The target is a bacterial protein annotated as a glutathione S-transferase.

Target sequence: MRTIYKICPDSAWRQAERDGVFRGSADDVRDGFIHFSTATQVEGTARKHFVGQTGLLLIAIDADGLGEALRWEISRGGEPFPHLYGELDLRHVTAVLDMPARADGYHDIPELAP

Starting 74-residue minibinder: MNPPVQTIEEAIELVNMIKKNGYTHVTFVLVKGDEIKEYEAEMNEESLKKELKKIIESVKDGWQIVLLYFKKEQ

The site centres on target strand T94 to D98, which pairs with the binder's third strand through backbone hydrogen bonds. Target R91 and H92 lie at one end, P110 and E111 at the other. All structures and binding outcomes here are computer predictions, not measurements.

Each round makes replacements in the template, the best design so far, and only an improvement is carried forward. Replacements always refer to the binder.

## Round 1

Q: Binder loop residue P4 rests against target R91. Good or bad for predicted binding: P4A?

A: Good, and it enters the template. A4 contacts target H92 and forms a backbone hydrogen bond with R91, while binder P3 now touches R91. Alanine has the backbone NH that proline lacks, which probably permits the bond.

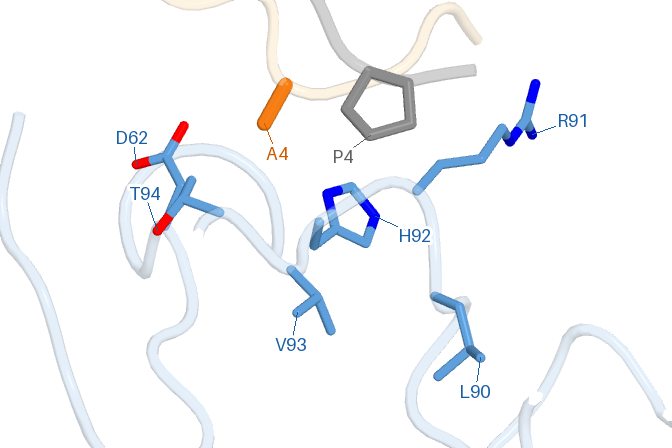
P4A near target R91 and H92, with the old side chain gray, the new orange and the target blue. Each close-up shows one of several predicted models, with close polar atoms joined by dashes; the text counts only contacts that most of the models share.

## Round 2

Q: Binder M1 touches target H92 and bonds through its backbone to R91; I18, in the first helix, contacts L97 and P110. Does M1Q+I18M leave affinity intact?

A: No, predicted affinity actually increases, and both are kept. Q1 retains only the R91 bond, M18 has the same partners, and binder M17 loses target A113. Flexible methionine may fit the nonpolar patch better, but the contacts do not explain the gain.

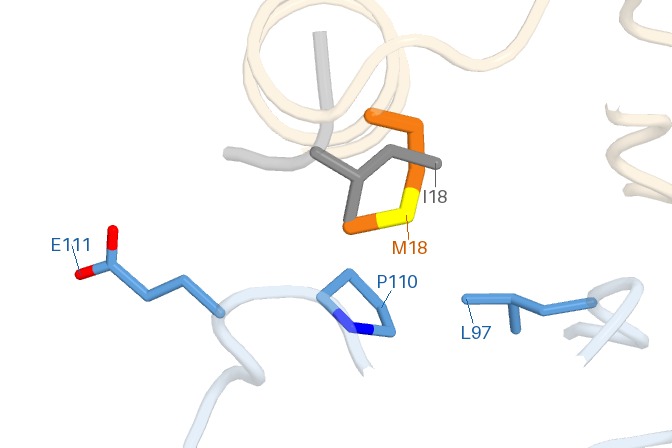
I18M beside target L97, P110 and E111.

## Round 3

Q: Helix residue L14 grazes target A95, and strand residue V66 grazes V93 and T94. Would you call L14R+V66A a gain or a loss for binding?

A: Seemingly a loss, as modelled. R14 hydrogen-bonds to target T94 and contacts A95, while A66 stays peripheral. Partly burying a charge may cost more than those bonds return.

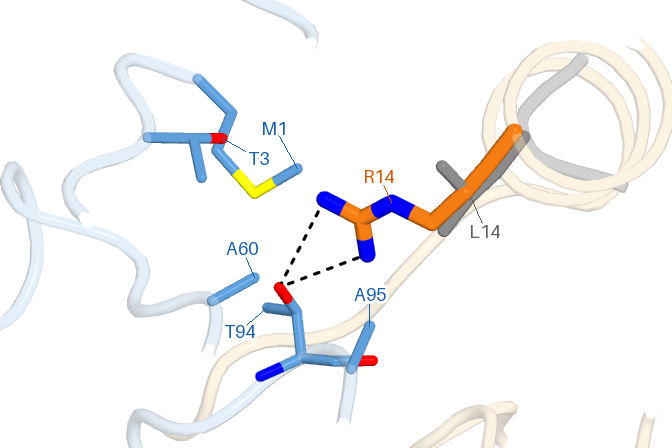
L14R near target T94 and A95.

## Round 4

Q: Helix residue N21 touches target P110 and bonds to E111's backbone; strand residue Y69 bonds to E17 and covers V96. Good or bad for binding: N21T+Y69Q?

A: Bad, by a large predicted margin, with no reliable bound arrangement. The shorter side chains may miss their hydrogen-bond partners.

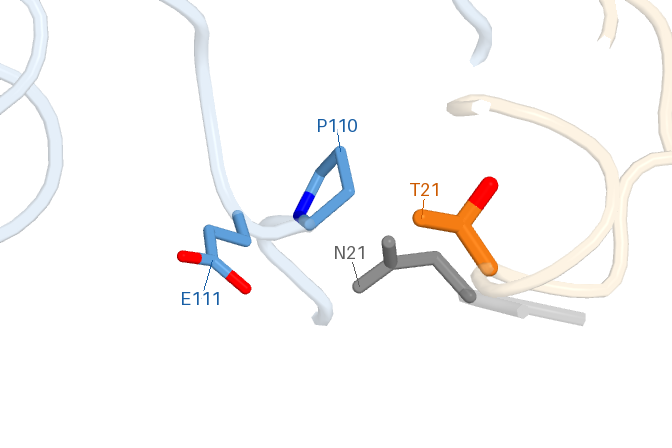
N21T beside target P110 and E111.

## Round 5

Q: Binder F70 pairs with the backbone of target V96 and D98 and leans on L97, while N21 meets P110 and E111. Does N21E+F70D leave affinity intact?

A: No, predicted affinity drops sharply, and the binder's placement becomes uncertain. Carboxylates probably suit the nonpolar L97 and P110 poorly.

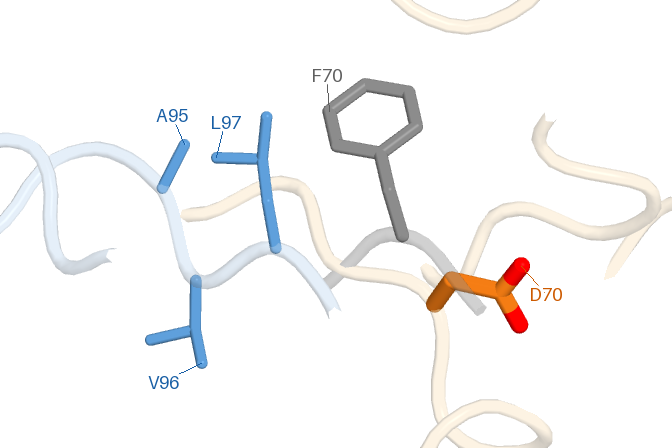
F70D overlaid on the template's pose, near target A95, V96 and L97.

## Round 6

Q: Loop residue Y23 contacts target L97, D98 and P110 and bonds to D98's backbone; strand residue L68 pairs with T94 and V96. In your view, is Y23F+L68K a gain or a loss?

A: A large predicted loss. F23, lacking the hydroxyl, loses target D98, and binder Q1 loses its R91 bond. K68 keeps the pairing and adds a bond to T94, and binder F70 gains A95. The missing hydroxyl, the new charge or both could be responsible.

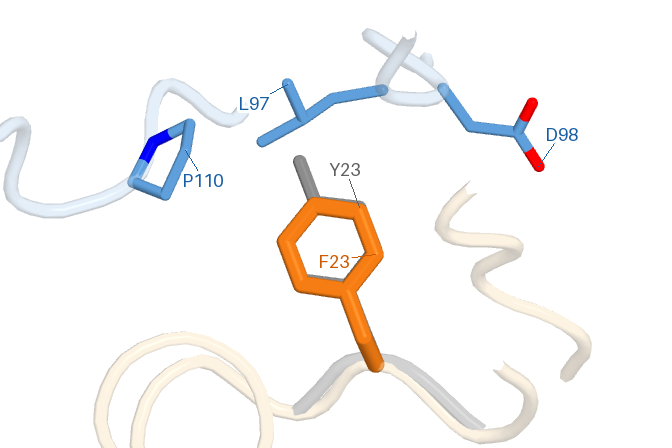
Y23F beside target L97, D98 and P110.

## Round 7

Q: Binder P3 touches target R91 and L14 grazes A95, while E10 (first helix) and E38 (second strand) make no steady contact. Good or bad for binding: P3Y+E10Q+L14M+E38S?

A: Good, the prediction says, and all four join the template. M14 settles against target A95, Y3 keeps R91, and Q10 and S38 remain off the interface. Better packing may help, as may shedding negative charge against an acidic target, but no replacement is tested alone.

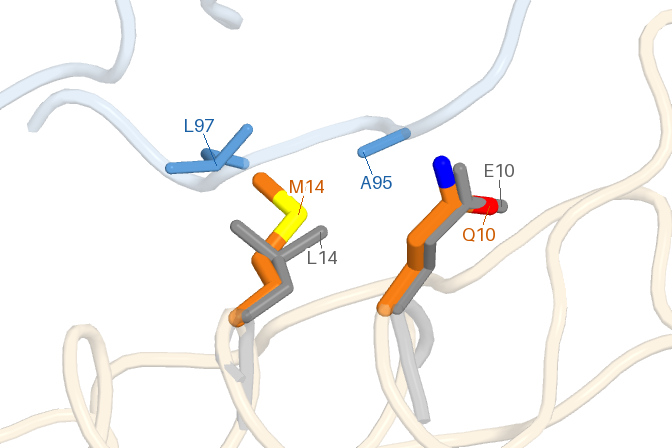
L14M+E10Q with target A95 and L97.

## Round 8

Q: Binder Q1 and Y3 engage target R91, N2 skims R91 and H92, and strand residue L67 spans V93, T94 and A95. Does affinity survive Q1T+N2Q+Y3D+L67M intact?

A: No, computed affinity drops. D3 gains a salt bridge to target R91 and Q2 stays marginal, but T1 disengages, M67 keeps only V93, and binder A4 loses a contact with target D62. The lost contacts seem to outweigh the charge pair.

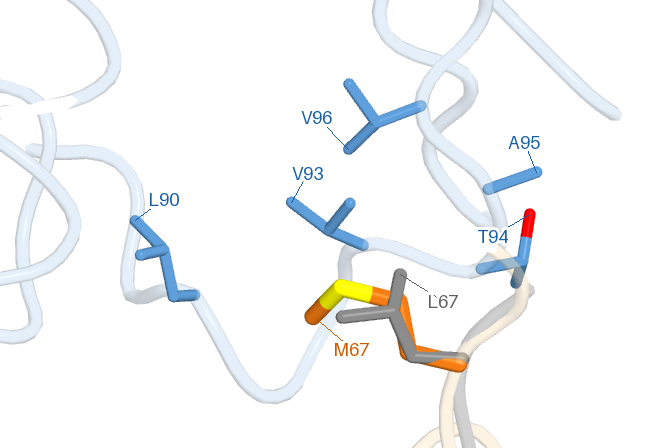
L67M near target V93, T94 and A95.

## Round 9

Q: D61, in the binder's second helix, has no steady partner, while Y69 engages target E17 and V96. Would you judge D61K+Y69R a gain or a loss?

A: Seemingly a heavy loss, with no convincing complex predicted. Arginine could in principle pair with E17, but may not replace the ring against V96.

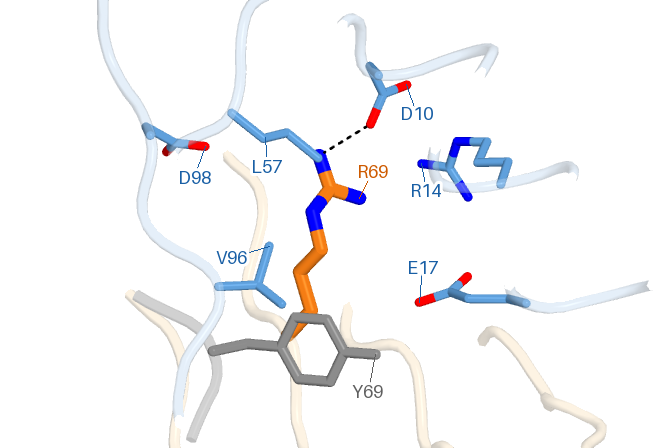
Y69R near target R14, E17 and V96.

## Round 10

Q: Binder Y23 and F70 both lie against target L97 and bond to D98. Good or bad for binding: Y23N+F70I?

A: Very bad in the prediction, which cannot place the binder reliably. Removing both rings probably leaves L97 poorly covered.

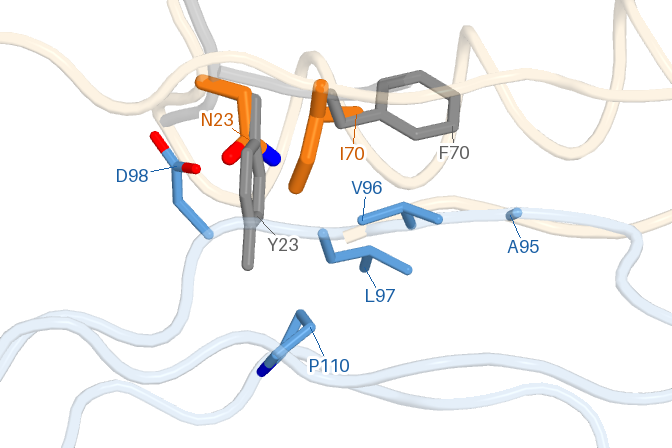
Y23N+F70I overlaid on the template's pose, near target L97, D98 and P110.

## Round 11

Q: Binder Q1 bonds to target R91, Y23 to D98, and L68 to T94 and V96; strand residue K71 brushes D98. Does Q1H+Y23L+L68K+K71R leave affinity intact?

A: No, expected affinity falls steeply, and no clear binding mode emerges. As in round 6, the Y23 hydroxyl goes and K68 arrives, so their effects remain entangled.

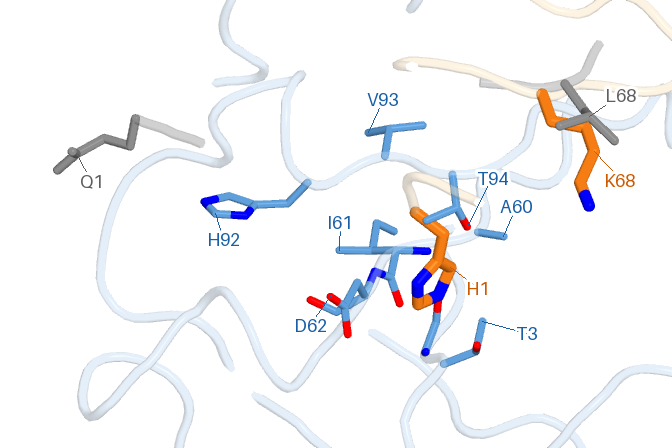
Q1H+L68K overlaid on the template's pose, near target D62, H92 and T94.

## Round 12

Q: Helix residue M17 rests on target E111, while binder N2, K71 and Q74 only skim the target. Is N2W+M17N+K71Y+Q74V a gain or a loss, would you say?

A: A large computed loss, without a dependable bound structure. Losing methionine's packing may matter, but the contacts do not identify a cause.

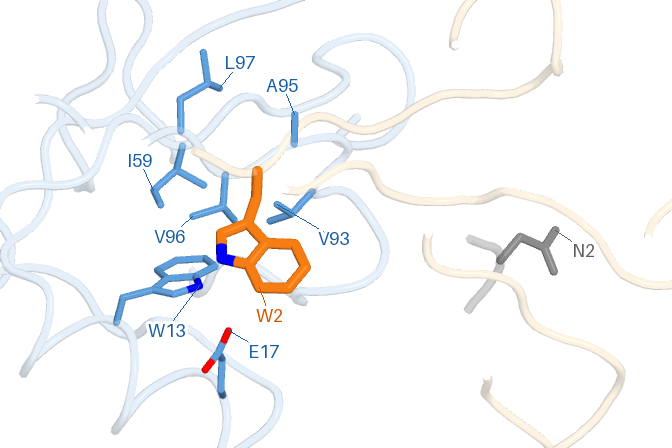
N2W overlaid on the template's pose, with target W13, E17 and V93.

## Round 13

Q: Binder L68 pairs with target T94 and V96, and Y69 reaches E17 and V96. Good or bad for binding: L68A+Y69L?

A: Bad: predicted binding is far weaker and the arrangement uncertain. Leucine cannot supply tyrosine's hydrogen bond, and alanine may support the strand less well.

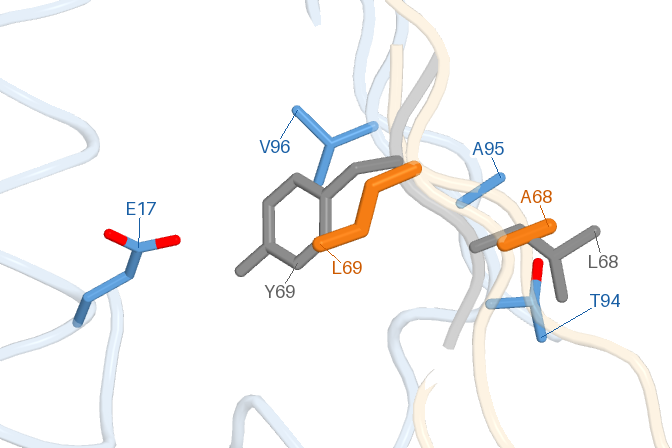
L68A+Y69L overlaid on the template's pose, near target E17, T94 and V96.

## Round 14

Q: Binder Q1 and A4 bond to target R91, while L68 and Y69 line the target strand. Does Q1P+A4H+L68I+Y69K preserve affinity?

A: No, modelled affinity plunges, leaving no trustworthy placement. Histidine may crowd the space by target D62 and H92, and Y69's ring is lost again.

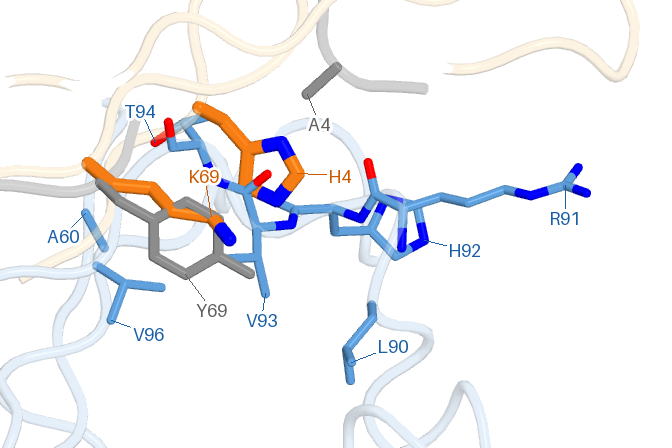
A4H+Y69K overlaid on the template's pose, near target R91, H92 and V96.

## Round 15

Q: Binder M18 contacts target L97 and P110, and L67 covers V93 to A95. Would you expect a gain or a loss from M18L+L67V?

A: Seemingly a loss in predicted binding. L18 keeps both partners, but V67 misses target V93. Binder K72 gains packing against D98, while Q1 loses its R91 bond and A4 leaves D62 and H92. The shorter valine may loosen that end of the interface.

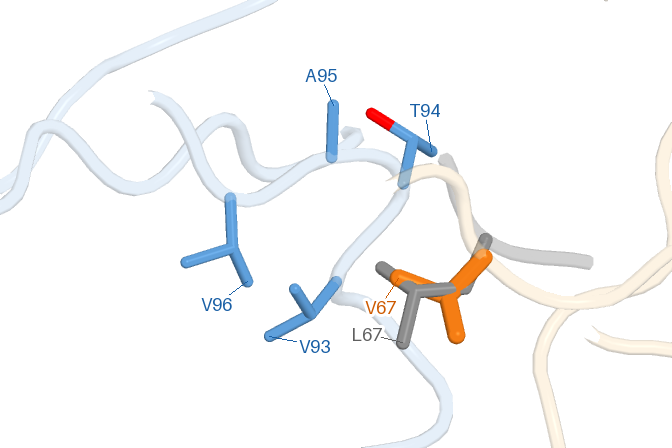
L67V beside target V93, T94 and A95.

## Round 16

Q: Loop residue Q6 bonds to target T94's backbone, binder M17 and N21 meet E111, and K71 brushes D98. Good or bad for binding: Q6S+M17D+N21Y+K71T?

A: Very bad, as computed, with no settled complex. Aspartate may repel target E111, and the Q6 and N21 hydrogen bonds are probably lost.

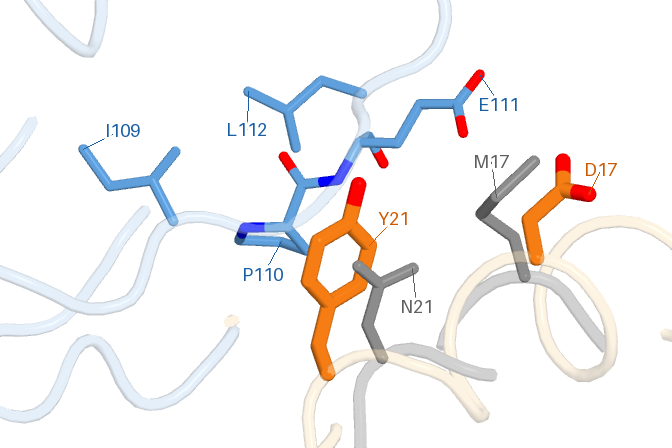
M17D+N21Y overlaid on the template's pose, near target P110, E111 and L112.

## Round 17

Q: Binder Y3 touches target R91 and Q6 bonds to T94; S38 and second-helix E57 lack steady contacts. Does Y3P+Q6F+S38E+E57K leave affinity intact?

A: No, predicted affinity drops. P3 still touches R91, F6 meets T94 without a hydrogen bond, and E38 and K57 stay uninvolved. Binder A4 loses its R91 bond and H92 contact, suggesting a less well anchored loop.

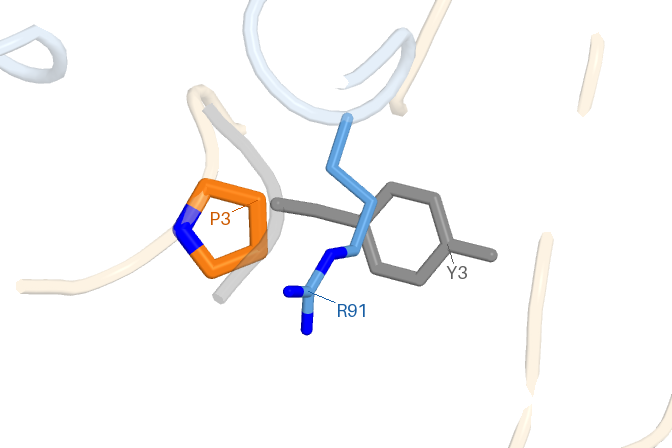
Y3P beside target R91.

## Round 18

Q: Binder A4 sits against target D62 and H92 and bonds to R91's backbone. Would you call A4L a gain or a loss?

A: A large predicted loss. L4 keeps the bond and D62 but loses H92. With proline also inferior here, the position seems to need both a backbone NH and a small side chain.

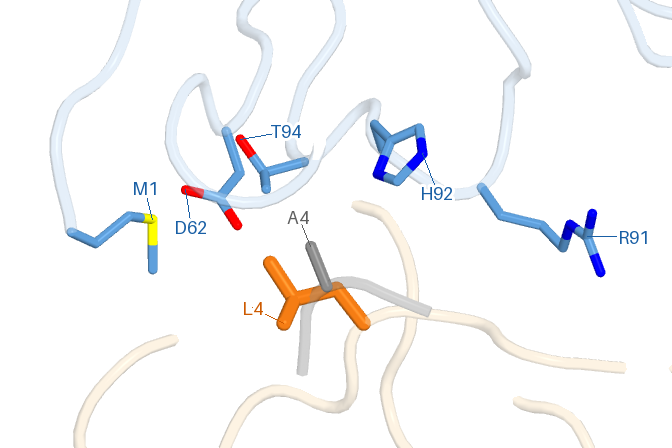
A4L near target D62, R91 and H92.

## What the target wants

The best design comes from round 7, carries M1Q+P3Y+P4A+E10Q+L14M+I18M+E38S, and is predicted to bind far better than the start.

Final sequence: QNYAVQTIEQAIEMVNMMKKNGYTHVTFVLVKGDEIKSYEAEMNEESLKKELKKIIESVKDGWQIVLLYFKKEQ

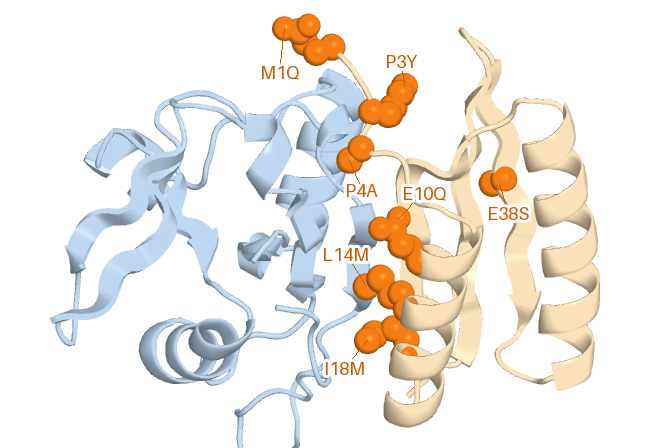
The final complex, with the target pale blue, the binder pale orange and changed side chains as orange spheres.

The predictions favor a binder strand paired through L68 and F70 with target T94, V96 and D98. Around it they favor leucine at 67 spanning V93 to A95, a ring at 70 against L97, and tyrosines at 69 and 23 that both pack and hydrogen-bond, to E17 and D98 respectively. Binder K72 adds a salt bridge to target D108.

Methionines at binder positions 14, 17 and 18 cover target A95, E111 and the L97 and P110 patch, while the amides of Q6 and N21 bond to target backbone. These preferences come from combined replacements; only the preference for alanine at position 4 is isolated.

The predictions discourage bulk or proline at 4, stripping the interface rings, and placing charges against the nonpolar strand surface. An added hydrogen bond or salt bridge does not by itself ensure better predicted binding.